Designing a minibinder against a CBS domain protein

The surface this binder covers combines a hydrophobic patch on neighboring helices, loops with exposed backbone, and a few positively charged side chains. It belongs to a CBS domain-containing protein from a Dadabacteria bacterium.

Target sequence: MIGNIKIKEIMTTDVMSVHDSENLSVVAKIFRENPIHHVPVLKGKRPVGIISTQDLFKLIFDFDSTDTRMLDTLLDHTYKIKDVMTDKLVIFEEESTLKDAAKILSDSSLHSIMVVNSKGDLTGIVTTTDLMRFLYKNIE

Starting minibinder, 84 residues: SLKEVLTEFMSKISGIPKEDAEEIVSHLISSAKEPGEEVTLNQILWAIPENRSYIKKKIKSLDEKEVYFYFVDNLEEIELAAEQ

Computed backbone of the complex, before any changes:
Amino acid sequence: MIGNIKIKEIMTTDVMSVHDSENLSVVAKIFRENPIHHVPVLKGKRPVGIISTQDLFKLIFDFDSTDTRMLDTLLDHTYKIKDVMTDKLVIFEEESTLKDAAKILSDSSLHSIMVVNSKGDLTGIVTTTDLMRFLYKNIE
Amino acid sequence: SLKEVLTEFMSKISGIPKEDAEEIVSHLISSAKEPGEEVTLNQILWAIPENRSYIKKKIKSLDEKEVYFYFVDNLEEIELAAEQ
Repeated sequence: MIGNIKIKEIMTTDVMSVHDSENLSVVAKIFRENPIHHVPVLKGKRPVGIISTQDLFKLIFDFDSTDTRMLDTLLDHTYKIKDVMTDKLVIFEEESTLKDAAKILSDSSLHSIMVVNSKGDLTGIVTTTDLMRFLYKNIE
Repeated sequence: SLKEVLTEFMSKISGIPKEDAEEIVSHLISSAKEPGEEVTLNQILWAIPENRSYIKKKIKSLDEKEVYFYFVDNLEEIELAAEQ
């Protein structure tokens, strides 16, 4: 049964993240340089929030900037990561199932699931995109 | 391709002819892309605010904010469609 597959088998494990003490411009740089759309925010190794491209790109639209350094400076003077991140996280353990992940992500307000080990350390993420790519590869 | 998917989305949401949408998307890609590099959706989204005057002249039925937020709200669907 495809729904019994463990999320650790489909999750993204090479996760680009930031610490909660870093400047928001670090997140902006990550999105500019990588095709990813979710950046976990960590305190130590524990996930405490997540920032999406939706969160950041909607903020930057109202800035009248002609270069990246001015935009980065404005972001860092205007916002803290804590003020932008979503801290209502869904956290699954690595042995959780695809069915459980699909059910949670089918709710309209969630974009990703944090995957942790038994210590609560972040080991991966599962996004709506991850699920759709998996399903596409396995549709028969 | 990303260009083709964005052209379809822009034409659909703005109601402009597909040819005009393609011109706008091509402009954004050129604005976002380093020579010799594949452009990402994130880079295209970064280019929209810097090109708002251009977009506003081309799309009279919607302003550039509505186009931008539509792409941002649907970026996962756009990425999947571009990948097949």

The binder meets the target mainly through its third and fourth helices. On helix 3, N42 reaches the target loop around N34, and W46 lies between target A28, F57 and L71. On helix 4, Y68, F69 and V72 cover the area around target F57 and F61, while D73 and E83 pair with target K58 and R133.

All structures and binding outcomes here are computational predictions, with no measurements behind them. Each variant makes one or two swaps in the baseline, the best design so far, and its swaps are kept only if it improves on that design.

The first variant, N42E with D73E, is predicted to weaken binding. Binder N42 hydrogen bonds to the backbone of target F31, N34 and I36, whereas glutamate keeps only a bond to target H37. Unlike an amide, a carboxylate cannot donate hydrogen bonds to backbone carbonyls. Binder E73 also trades the salt bridge with target K58 for a backbone bond to Q54, so either swap could be responsible.

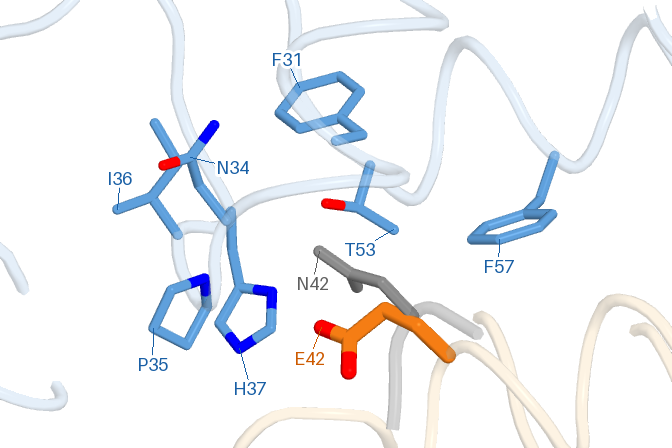
N42E near target F31, N34, I36 and H37, with the old side chain in gray, the new one in orange and target residues in blue. Each close-up shows one of several predicted models, with close polar atoms joined by dashes; the text counts only contacts that most of the models share.

With Y68F and E79S, predicted affinity decreases. Binder F68 still rests against target F57 and F61 and adds I60, but it lacks the hydroxyl that bonded to the F57 backbone. At binder position 79, a hydrogen bond replaces packing against target H37. The missing hydroxyl is a plausible cost, though the pair doesn't isolate it.

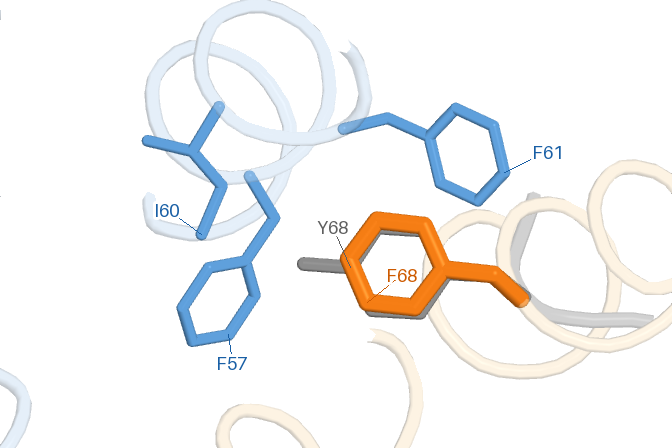
Y68F beside target F57, I60 and F61.

L75A alone is predicted to weaken binding greatly. This helix 4 leucine sits against target H37 and Q54, and alanine probably leaves that space unfilled. The variant cannot be placed reliably on the target, so its new contacts are unknown.

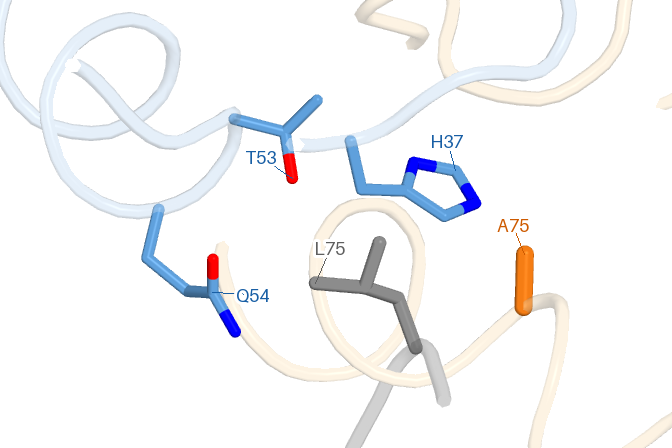
L75A laid onto the earlier design's pose, near target H37, T53 and Q54.

Combining P49Q and F69Y increases predicted affinity, and this variant becomes the baseline. The helix 3 proline touched only target F61. Glutamine keeps that contact, adds target I60 and hydrogen bonds to the backbone of F63. Binder Y69 meets target K58 and F61 just as phenylalanine did. The contacts point toward glutamine as the source of the gain, but the swaps arrive together.

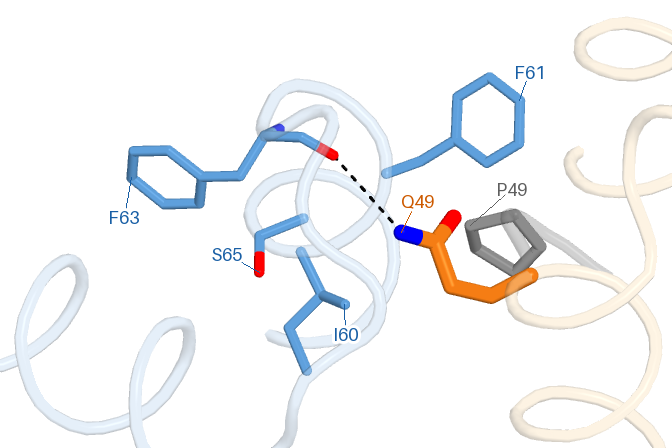
P49Q with target I60, F61, F63 and S65.

Pairing Y68F with E79Y is predicted to weaken binding. Binder Y79 lies against target H37 and T129, and its hydrogen bond goes to R133 where glutamate's went to H37. Binder F68, meanwhile, loses both its bond and its packing with target F57. The new contacts at the edge may not repay that loss near the center.

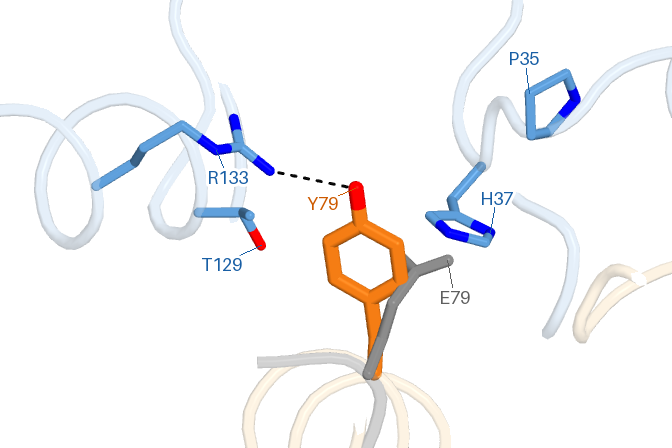
E79Y among target P35, H37, T129 and R133.

D73S with E83W decreases predicted affinity. These helix 4 acids formed salt bridges with target K58 and R133, respectively. Serine only grazes target Q54, while tryptophan spreads over R133, Y136 and K137. The added surface seems a poor exchange for charge pairing.

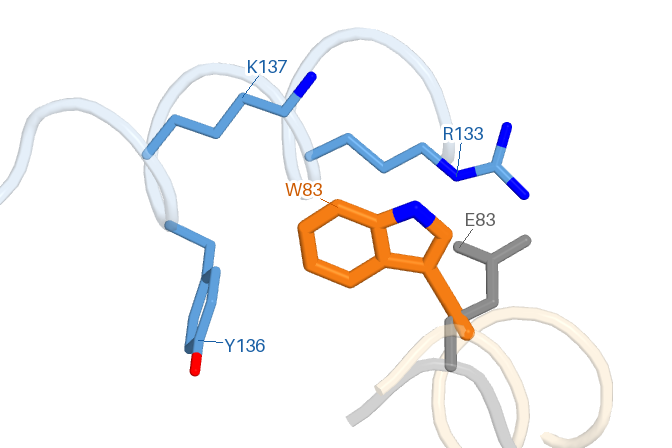
E83W beside target R133, Y136 and K137.

The variant carrying Y69W and E76L is predicted to bind more weakly. Binder W69 holds on to target K58 but loses F61. Binder L76 touches target T129, giving up glutamate's contact with H37 and hydrogen bond to H38. Binder V72 also loses target F57 and K58, suggesting a wider disturbance along helix 4.

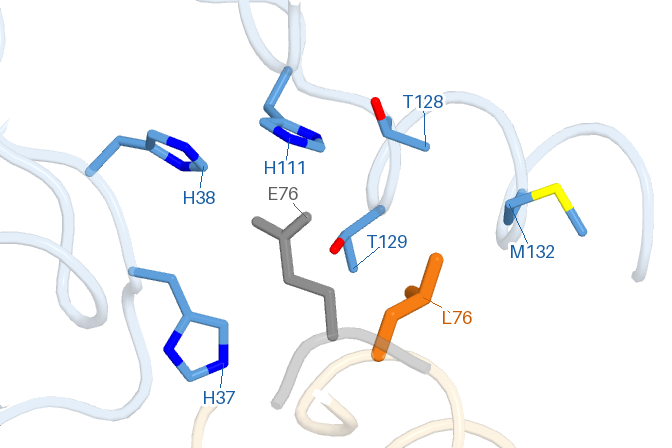
E76L near target H37, H38 and T129.

Together, W46F and Y69F are predicted to strengthen binding, and both enter the baseline. Binder F46 keeps tryptophan's contacts with target A28, R32, F57, I60 and L71 and adds F31, as though the smaller ring settles better into this mostly hydrophobic pocket. Binder position 69 returns to its original residue with the same partners. Nearby, binder Q49 and E50 gain hydrogen bonds along the target stretch from I60 to S65.

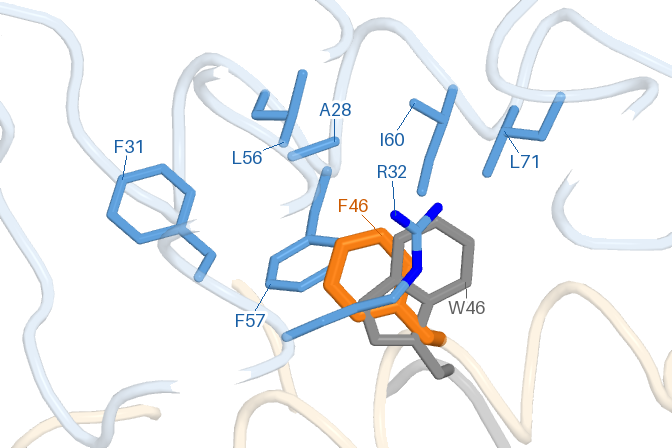
W46F among target A28, F31, R32, F57, I60 and L71.

R52K increases predicted affinity and is carried forward. Like arginine, this helix 3 lysine leans on target F61 and bonds to the backbone of F61 and F63. Its own backbone also bonds to target S65, although binder Q49 and E50 each give up a hydrogen bond. A compact amine may suit the loop's carbonyls, but the contacts explain the gain only partly.

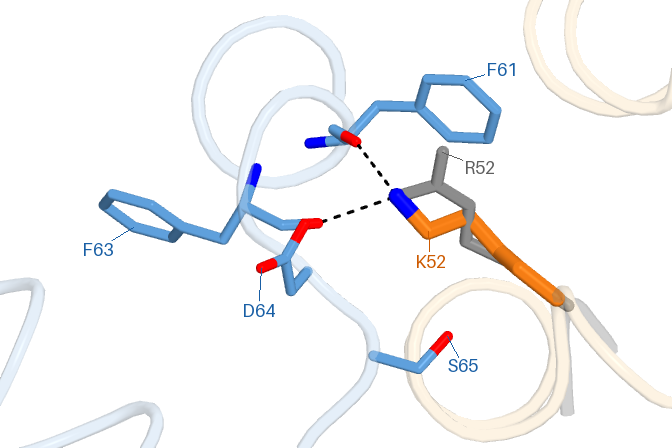
R52K beside target F61, F63, D64 and S65.

With V5A and E76D, predicted affinity decreases. Binder position 5, in helix 1, has no consistent contact with the target in either form, and D76 retains glutamate's hydrogen bond to target T129. The contacts don't explain this result.

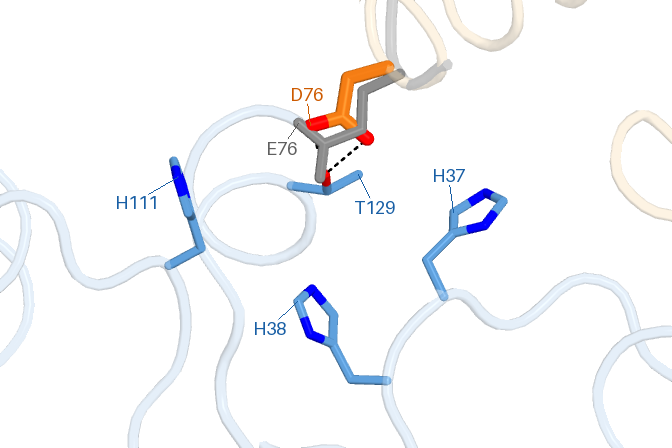
E76D near target H37, H38, H111 and T129.

Y68E is predicted to weaken binding. Glutamate still touches target F61, but tyrosine's packing against F57 and its bond to that residue's backbone are gone. Binder N42 also loses target F57, and binder F46 loses target I60. A charged group is probably a poor substitute for a ring on this oily patch.

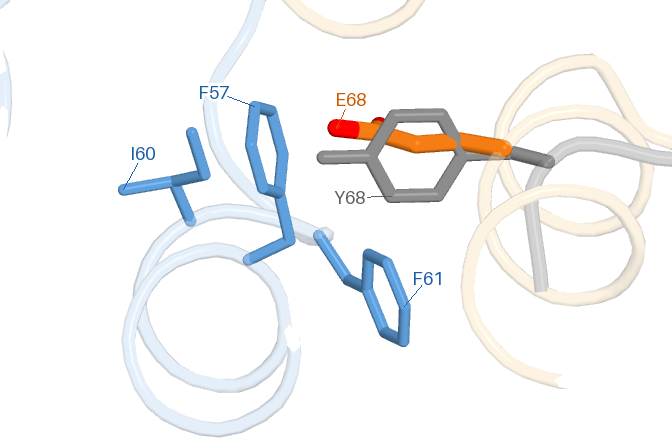
Y68E with target F57, I60 and F61.

N42R combined with V72N sharply decreases predicted affinity. Arginine preserves the bonds to the target backbone and even adds contacts with target R32, P35 and H37. Binder N72 bonds to the backbone of target Q54, but loses K58 and puts a polar group against F57. Binder F46 also loses target A28 and F31. Crowding by arginine or burial of the new amide could each account for the drop.

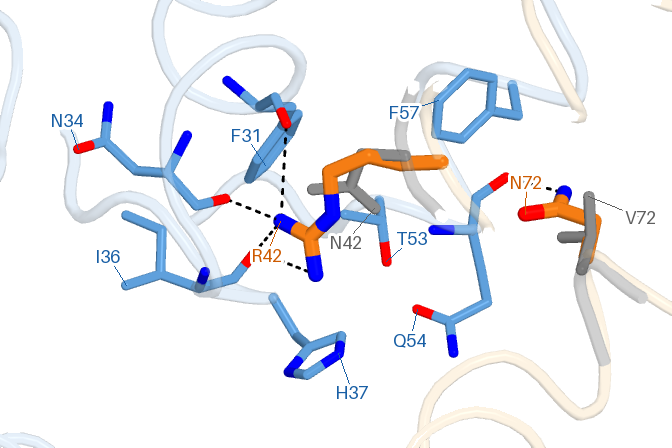
N42R and V72N near target F31, N34, I36, H37, Q54 and F57.

K65R leaves predicted affinity essentially unchanged, so the baseline keeps its helix 4 lysine. Both side chains rest on target F61, and arginine adds a salt bridge to target D62. Such a bridge can be worth little if water already satisfies both charges.

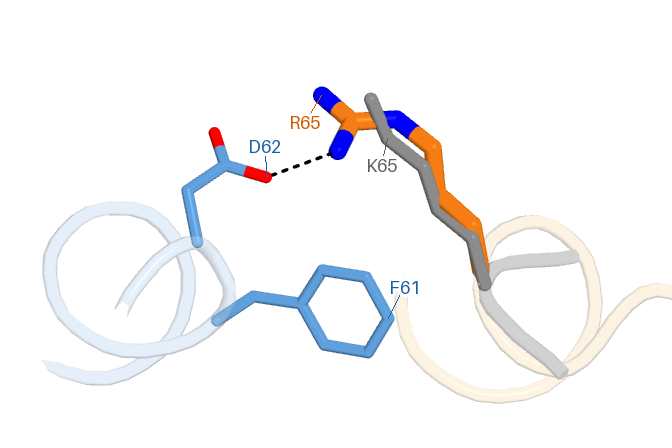
K65R beside target F61 and D62.

Restoring two starting residues with F46W and Q49P is predicted to weaken binding greatly. Tryptophan gains target L56 but loses F31. Proline touches only target F61, giving up glutamine's contact with I60 and its hydrogen bonds to F63, D64 and S65. With neither a polar side chain nor a backbone NH, proline has little to offer that loop.

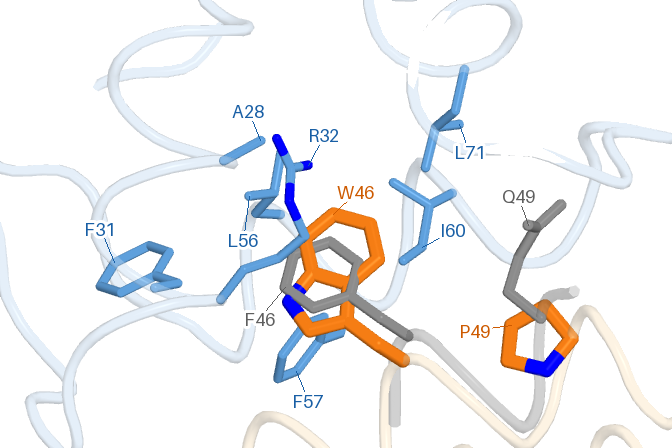
F46W and Q49P, with target A28, F31, L56, F57 and I60.

E79K on its own brings a large decrease in predicted affinity. Glutamate hydrogen bonded to target H37. Lysine still touches that histidine and bonds to the backbone of target P35, but it places a positive charge close to target R133. Repulsion is a likely contributor.

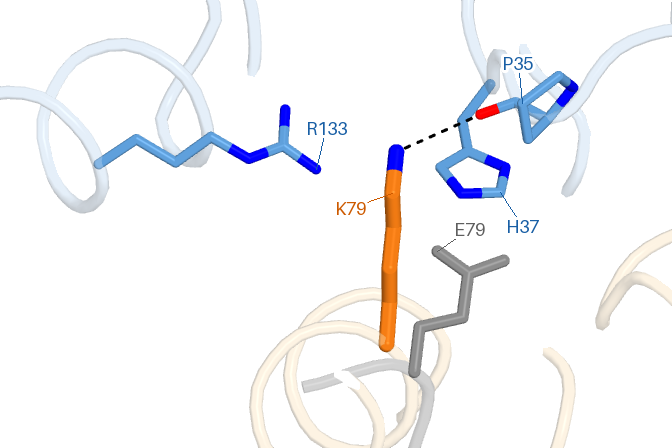
E79K among target P35, H37 and R133.

The single swap F46W is predicted to weaken binding. Tryptophan again misses target F31, and binder Q49 and K52 lose bonds to target D64 and S65. This isolates the preference for phenylanthine-sized packing at binder position 46, where phenylalanine is the better of the two rings tried. The decrease is smaller than when Q49P came along too, which suggests that binder Q49 makes its own contribution.

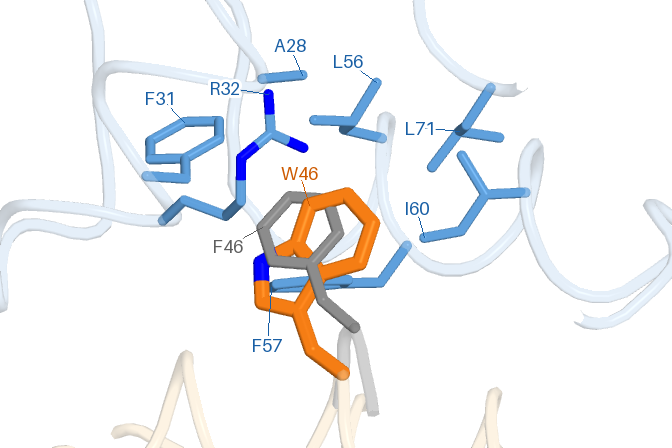
F46W among target A28, F31, R32, F57, I60 and L71.

For D73N with E79L, predicted affinity decreases. Asparagine only brushes target K58, where aspartate made a salt bridge, and leucine lies against target H37 without glutamate's hydrogen bond. Both swaps remove negative charge from helix 4, which probably suits this basic part of the target less well.

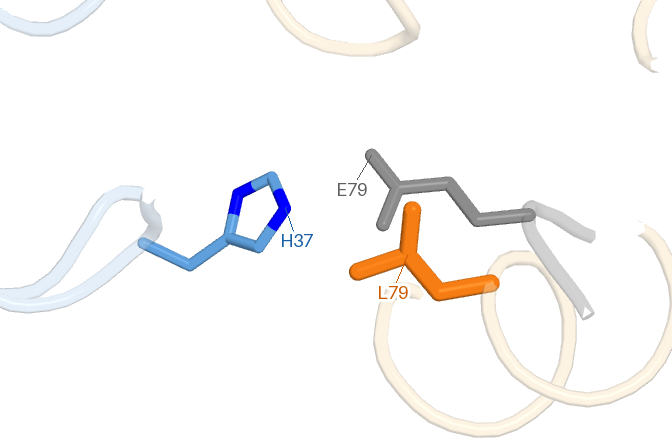
E79L beside target H37.

N42V is predicted to weaken binding. Valine maintains the packing against target F31 and F57 but cannot make asparagine's bonds to the backbone of F31, N34 and I36. Binder F46, V72 and L75 also shed contacts. Hydrophobic contact alone appears insufficient here.

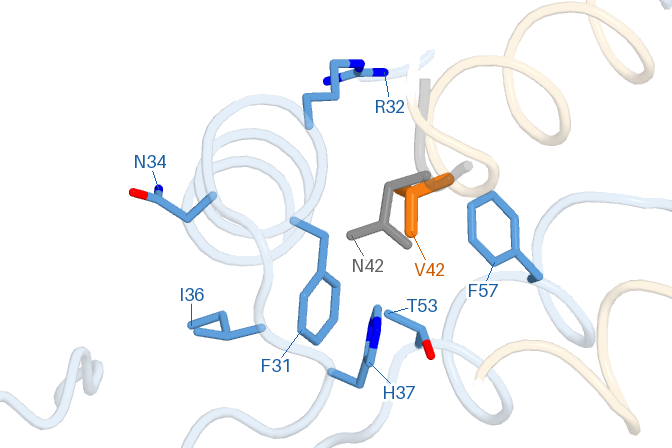
N42V near target F31, N34, I36 and F57.

K52N together with E83W decreases predicted affinity steeply. The short asparagine only skims target S65, losing lysine's hold on F61 and F63, and binder Q49 loses its bond to target F63 as well. Tryptophan again exchanges the salt bridge to target R133 for packing on R133, Y136 and K137. Both ends of the interface change, so the cost cannot be assigned to one swap.

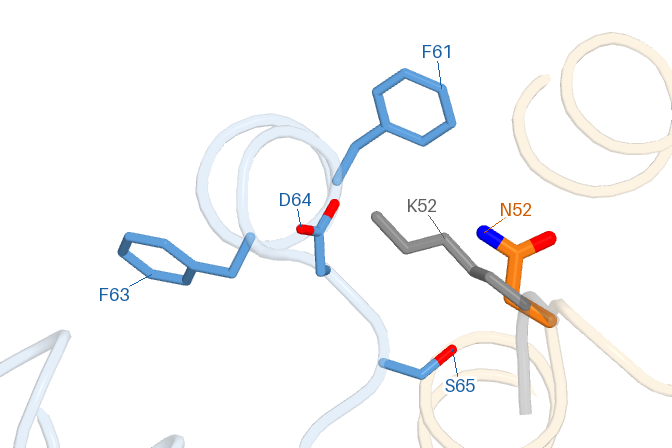
K52N beside target F61, F63, D64 and S65.

The best design overall is the baseline established by R52K. It differs from the start by W46F, P49Q and R52K, all on helix 3, and is predicted to bind much more strongly, in a complex that is modelled with confidence.

Final sequence: SLKEVLTEFMSKISGIPKEDAEEIVSHLISSAKEPGEEVTLNQILFAIQENKSYIKKKIKSLDEKEVYFYFVDNLEEIELAAEQ

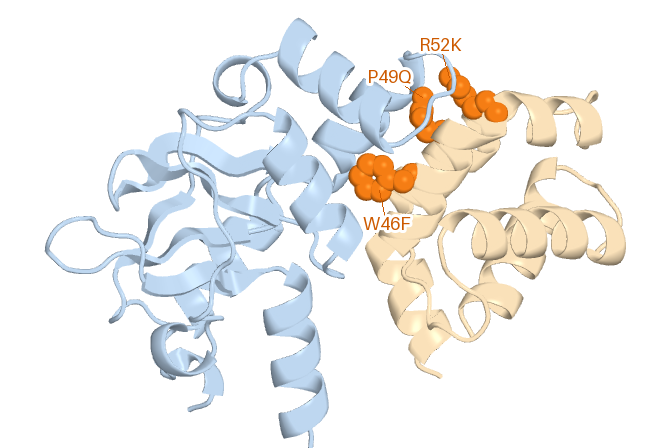
The final complex, with the target in pale blue, the binder in pale orange and the side chains that differ from the start as orange spheres.

For this target, the predictions favor a closely fitted hydrophobic center. At binder position 46, phenylalanine suits the pocket around target F31, F57 and I60 better than tryptophan. Binder Y68 supplies both a ring and a hydroxyl for target F57, while binder L45, F69 and V72 complete the cover over target F57 and F61. Binder position 75 does far better with leucine's bulk than with alanine.

Around that center, the predictions favor side chains that donate hydrogen bonds to the target's loop backbones: a compact asparagine at binder position 42, glutamine at 49 and lysine at 52. Along helix 4 they favor keeping the acids D73, E76, E79 and E83, which face target K58, T129, H37 and R133, although only E79 was changed on its own.

The changes to avoid, by these predictions, are a positive charge at binder position 79, an acid at 68, proline at 49 and the loss of hydrogen bond donors at 42. Larger side chains deserve caution even when they add contacts, since this surface appears to reward fit and matched chemistry more than extra bulk.